The target is a ribbon-helix-helix domain-containing protein from Pseudomonadota.

Target sequence: MMRPADKPATMRKHSVSIRGHRTSITLENAFMAALRQMADERGLAVAALIAEIDSAQETPGNLSSAIRVAVLDWALASANDRKSSNG

Starting nanobody, numbered sequentially along the chain: EVQLVESGGGLVQPGGSLTLSCAASGSIFSIRAMAWYRQAPGKKRELVAGILSSGAALYMDSVKGRFTISRDNAKNSVYLQMNSLRAEDTAVYYCTAKARSSSTSEWYRYWGQGTLVTVSS

All structures and outcomes here are computed, not measured, with a model's score for the interface judging each swap.

## Step 1: R109A

Problem: In the binder's CDR3, R109 rests against target L76 and shares a backbone hydrogen bond with target R82. Can alanine do the same job?

Solution: R109A is inferior to the starting design by the score. The model cannot place this variant reliably. Alanine keeps the backbone groups, so the long side chain probably matters in its own right.

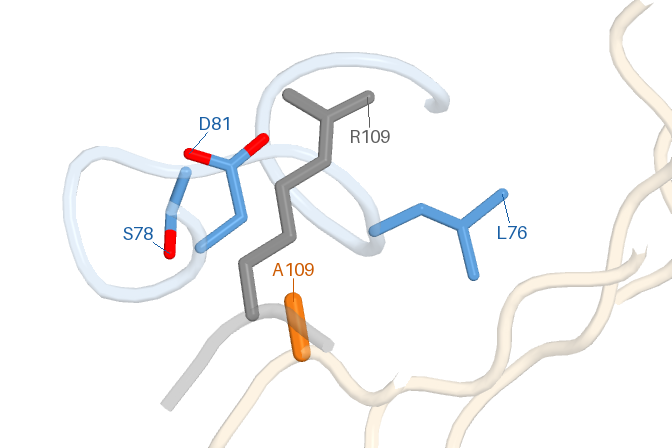
R109A near target L76, S78 and D81, with the old side chain gray, the new one orange and target residues blue. Throughout, dashed lines are the polar contacts of just the one model drawn; the description keeps to bonds found in a majority of the models.

## Step 2: A33W

Problem: The binder's A33, in CDR1, sits against target L76. What happens when tryptophan offers that leucine a larger nonpolar surface?

Solution: By the score, the swap is inferior. No dependable binding pose emerges, perhaps because the indole needs more room than this site has.

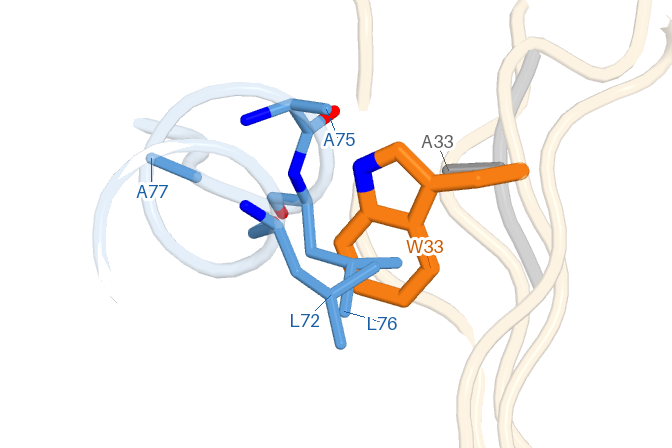
A33W laid onto the earlier pose, beside target L72, A75, L76 and A77.

## Step 3: A35T

Problem: CDR1 residue A35 only grazes target L72 and L76. How does the slightly larger threonine fare?

Solution: Threonine proves inferior by the score, and its contacts are uncertain. A branched side chain with a hydroxyl may be a poor neighbour for these leucines.

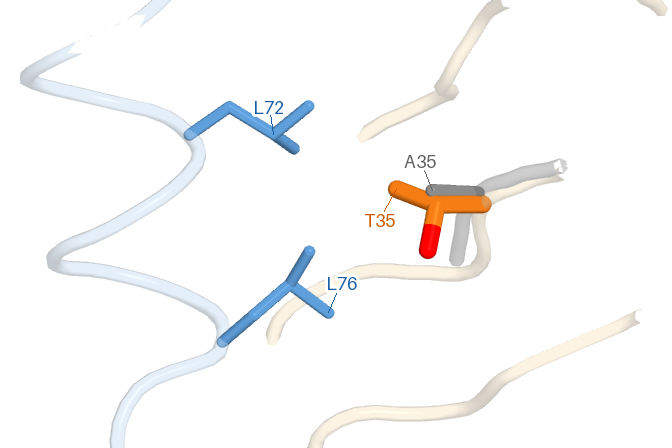
A35T laid onto the earlier pose, beside target L72 and L76.

## Step 4: A33Y

Problem: Tyrosine has a smaller ring system than tryptophan. Can it replace the binder's A33 against target L76?

Solution: A33Y is inferior by the score, with no trustworthy pose. Both aromatic results suggest that this position needs a small side chain.

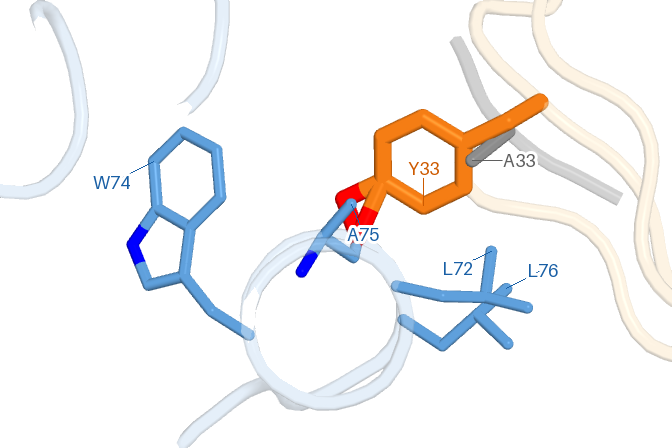
A33Y with target L72, W74, A75 and L76.

## Step 5: G50D

Problem: G50, in the binder's CDR2, lies just within reach of target L72. What does aspartate do here?

Solution: It gives a design that is inferior by the score. The bound arrangement is unclear, but adding bulk and charge beside a leucine is a plausible cost.

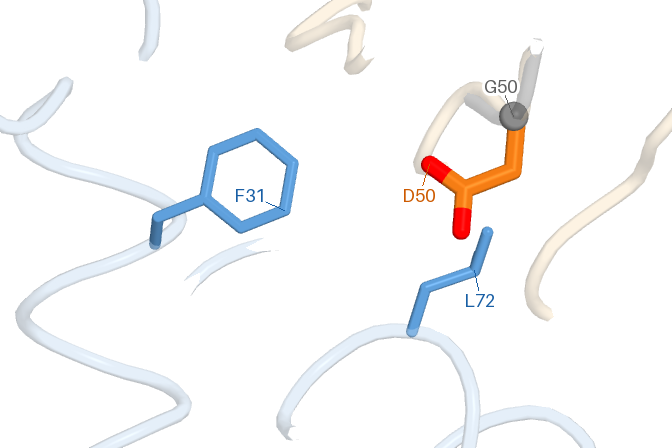
G50D laid onto the earlier pose, beside target F31 and L72.

## Step 6: K98W

Problem: CDR3 residue K98 lies against target L76 and hydrogen-bonds to the backbone of target A77. How does tryptophan compare?

Solution: The score rates K98W inferior, and the model settles on no clear pose. A rigid ring probably cannot reproduce lysine's flexible nonpolar stem and hydrogen-donating tip.

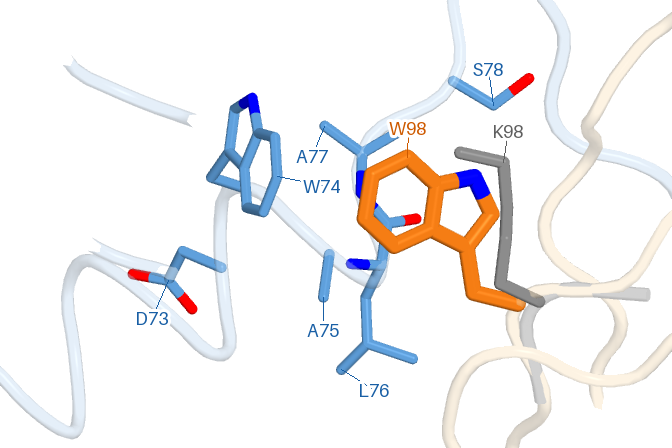
K98W laid onto the earlier pose, beside target residues D73 through S78.

## Step 7: A56R

Problem: The binder's A56, in CDR2, touches target F31. Arginine can stack on aromatic rings, so does it suit this spot?

Solution: A56R is inferior by the score, leaving the starting design as the current lead. The variant's placement is unreliable. Its long, charged side chain may not fit where a methyl group meets the ring.

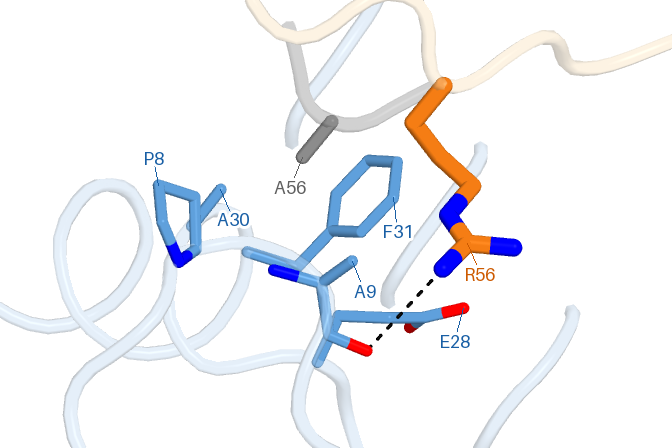
A56R with target P8, A9, E28, A30 and F31.

## Step 8: S105G

Problem: CDR3 residue S105 has no lasting contact with the target. Does a swap to glycine matter?

Solution: It does: S105G is superior by the score and becomes the current lead. Glycine makes no consistent contact either, so contacts do not explain the gain. Its backbone freedom might help the loop settle.

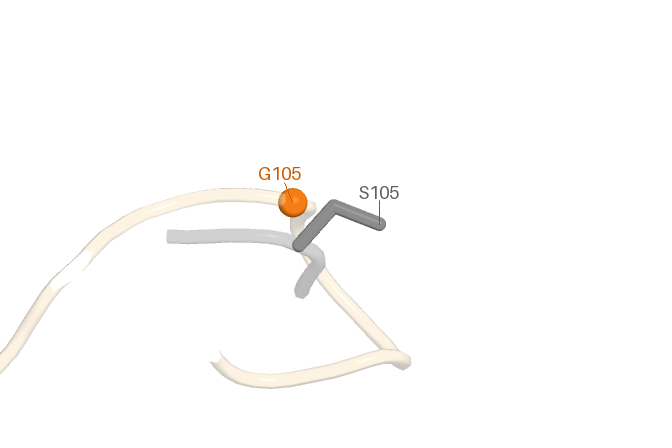
S105G, with no target residue close enough to be drawn.

## Step 9: M34K

Problem: M34, in the binder's CDR1, only brushes target L72 and L76. What follows from a swap to lysine?

Solution: The variant is inferior to the current lead by the score. K34 brushes the same leucines, so the cause may lie within the nanobody. This position usually points into the domain's core, where a charge is costly.

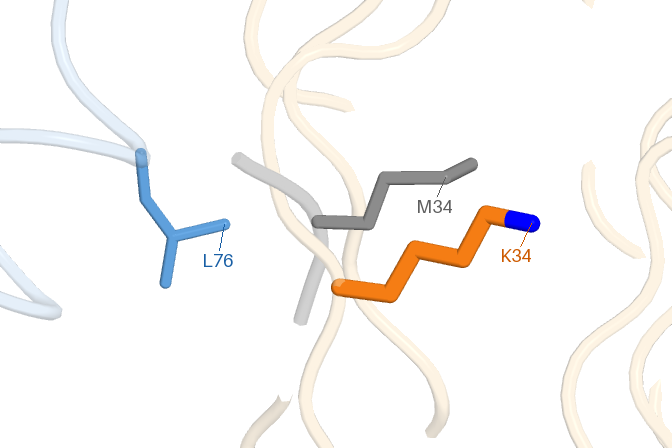
M34K with target L76.

## Step 10: G50A

Problem: Alanine adds just an uncharged methyl group to the binder's G50, which has marginal contact with target L72. How does the design respond?

Solution: It is far inferior by the score and has no convincing pose. Since aspartate also loses, the site probably lacks room for a side chain or depends on glycine's backbone geometry.

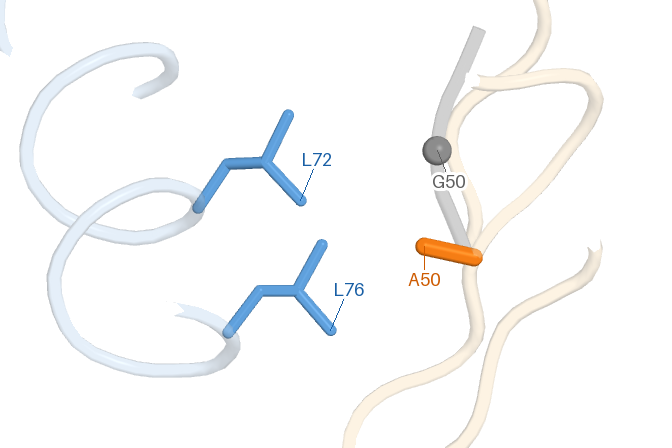
G50A with target L72 and L76.

## Step 11: K98H

Problem: In the current lead, binder K98 contacts target A75, L76 and S78 and hydrogen-bonds to the A77 backbone. Can histidine, also a hydrogen-bond donor, stand in?

Solution: By the score, histidine is far inferior. Its contacts cannot be assigned reliably, though it may be too short to reach that backbone.

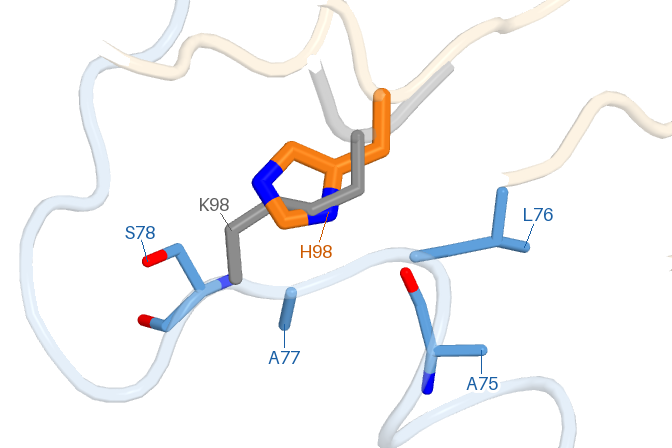
K98H with target A75, L76, A77 and S78.

## Step 12: K98E

Problem: Glutamate is flexible like lysine but oppositely charged. What if it replaces binder K98 along target residues A75 to S78?

Solution: K98E comes out far inferior by the score, with its pose unresolved. A carboxylate cannot donate a hydrogen bond, and the backbone carbonyls at the end of this target helix would likely repel it.

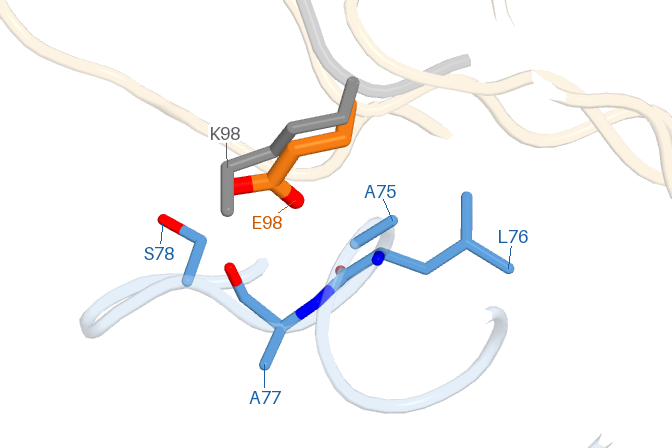
K98E with target A75, L76, A77 and S78.

## Step 13: R109L

Problem: Binder R109 now touches target D81 as well as L76, and keeps its backbone bond to target R82. Does nonpolar leucine serve here?

Solution: Leucine is far inferior by the score, and the model is unsure where the binder sits. Together with R109A, this suggests that arginine's reach, and perhaps its positive charge near D81, is important.

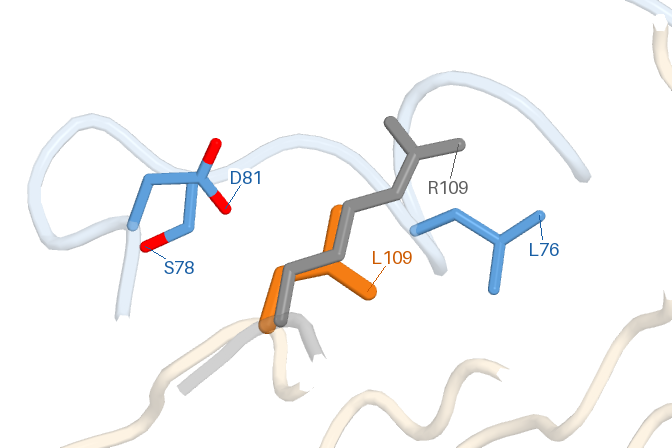
R109L with target L76, S78 and D81.

## Step 14: Y110T

Problem: CDR3 residue Y110 leans on target R82. What is the effect of trading its ring for threonine?

Solution: The two designs are about level by the score, and the current lead keeps Y110. T110 makes no persistent target contact, which suggests that the ring's contact contributes little.

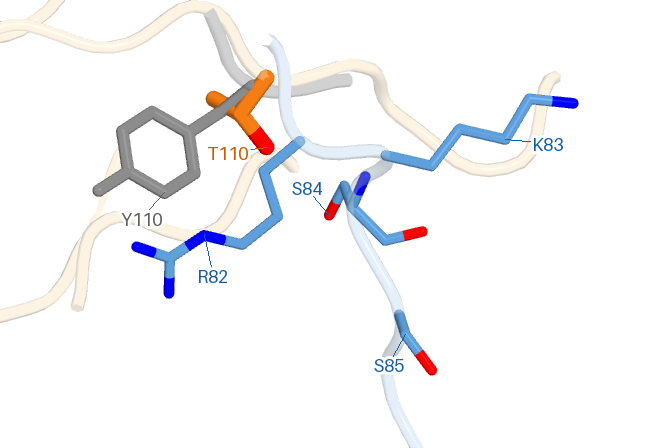
Y110T with target R82, K83, S84 and S85.

## Step 15: K98F

Problem: Phenylalanine offers a wholly nonpolar side chain where binder K98 meets target A75, L76 and S78 and bonds to the A77 backbone. How does that trade turn out?

Solution: The score marks K98F far inferior, and no reliable complex is predicted. Like the other replacements here, it probably lacks lysine's combination of reach, flexibility and a positive tip.

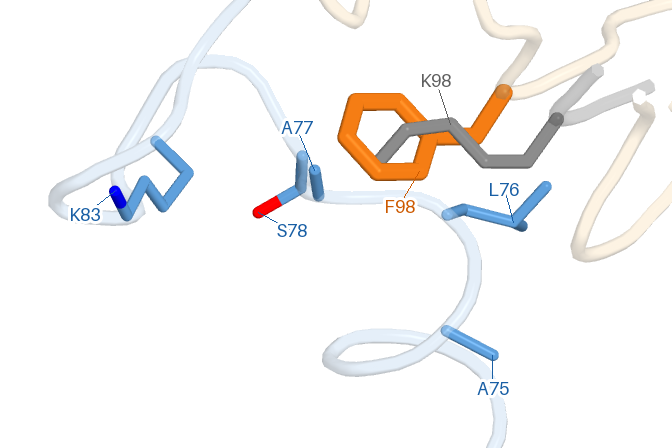
K98F with target A75, L76, A77, S78 and K83.

## Step 16: M34V

Problem: Binder M34 makes only glancing contact with target L72 and L76. What does the shorter, branched valine bring?

Solution: M34V is superior by the score and joins S105G in the current lead. The same faint contacts remain, so they do not account for the result. Unlike lysine, a compact hydrophobic residue may suit the core and steady the neighbouring binder residues A33 and A35.

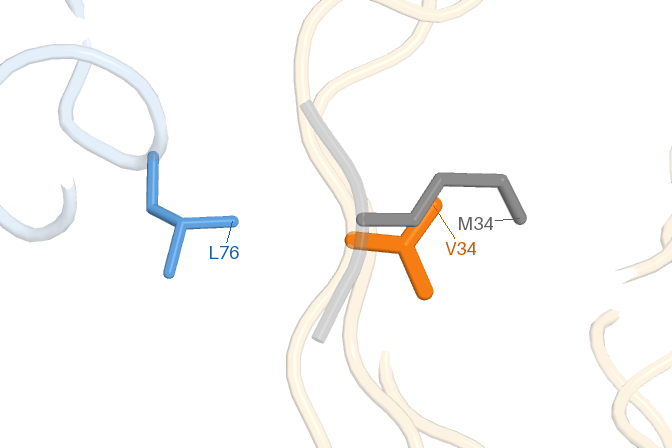
M34V with target L76.

## Step 17: R32N

Problem: R32, in the binder's CDR1, presses against target A75. How does the shorter, neutral asparagine compare?

Solution: Asparagine is superior by the score and is carried forward. N32 only skims A75, but binder A35 now packs against target L72, and binder L52 against target V71. Removing the long arginine may let the nanobody sit more snugly on the helix.

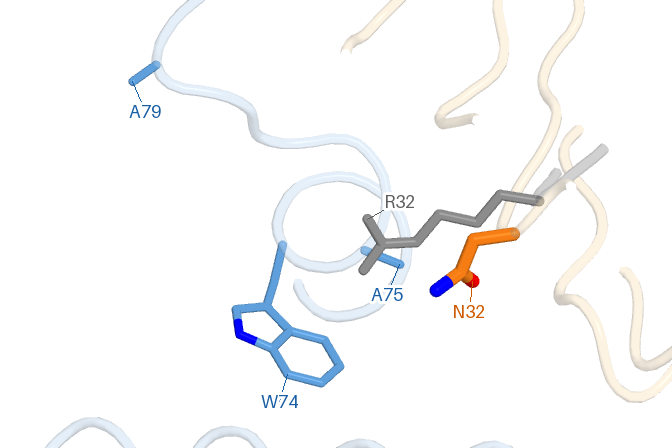
R32N with target W74, A75 and A79.

## What this target wants

The best design combines R32N, M34V and S105G. It is far superior to the start by the score, and its interface is predicted with moderate confidence.

Final sequence: EVQLVESGGGLVQPGGSLTLSCAASGSIFSINAVAWYRQAPGKKRELVAGILSSGAALYMDSVKGRFTISRDNAKNSVYLQMNSLRAEDTAVYYCTAKARSSSTGEWYRYWGQGTLVTVSS

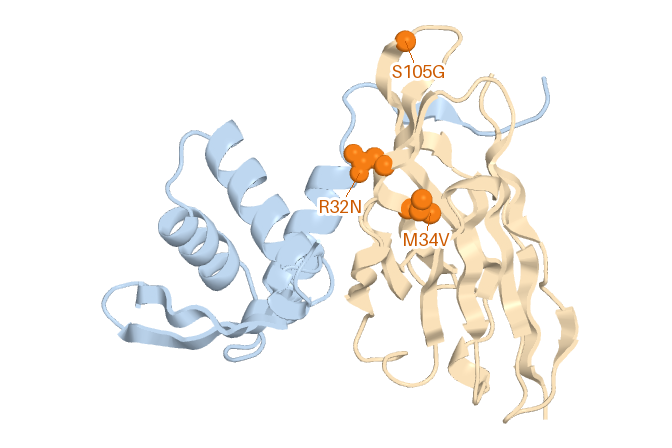
The whole final complex, with the target pale blue, the binder pale orange and the side chains that differ from the start as orange spheres.

The predictions favor a close, nonpolar fit against the target's helices. Binder L47, L52, A56 and L58 together cover target F31, V69, V71 and L72, while binder A33, A35 and T96 meet target L72, A75 and L76. Small residues are preferred at binder positions 33, 35, 50 and 56, where every enlargement tried is inferior, even alanine in place of G50.

In CDR3, the predictions favor long, positive side chains at 98 and 109. Both lie against target L76, and K98 also bonds to the backbone of target A77. Farther along the target, backbone hydrogen bonds join binder R109 to R82, and binder L4 and W111 to S84. Binder Y108 rests on target N80 and R82, whereas the ring of binder Y110 appears dispensable.

Around these contacts, the model prefers asparagine at binder position 32, valine at 34 and glycine at 105. The swaps it disfavors are those that crowd the small positions, put lysine at 34, or replace K98 or R109.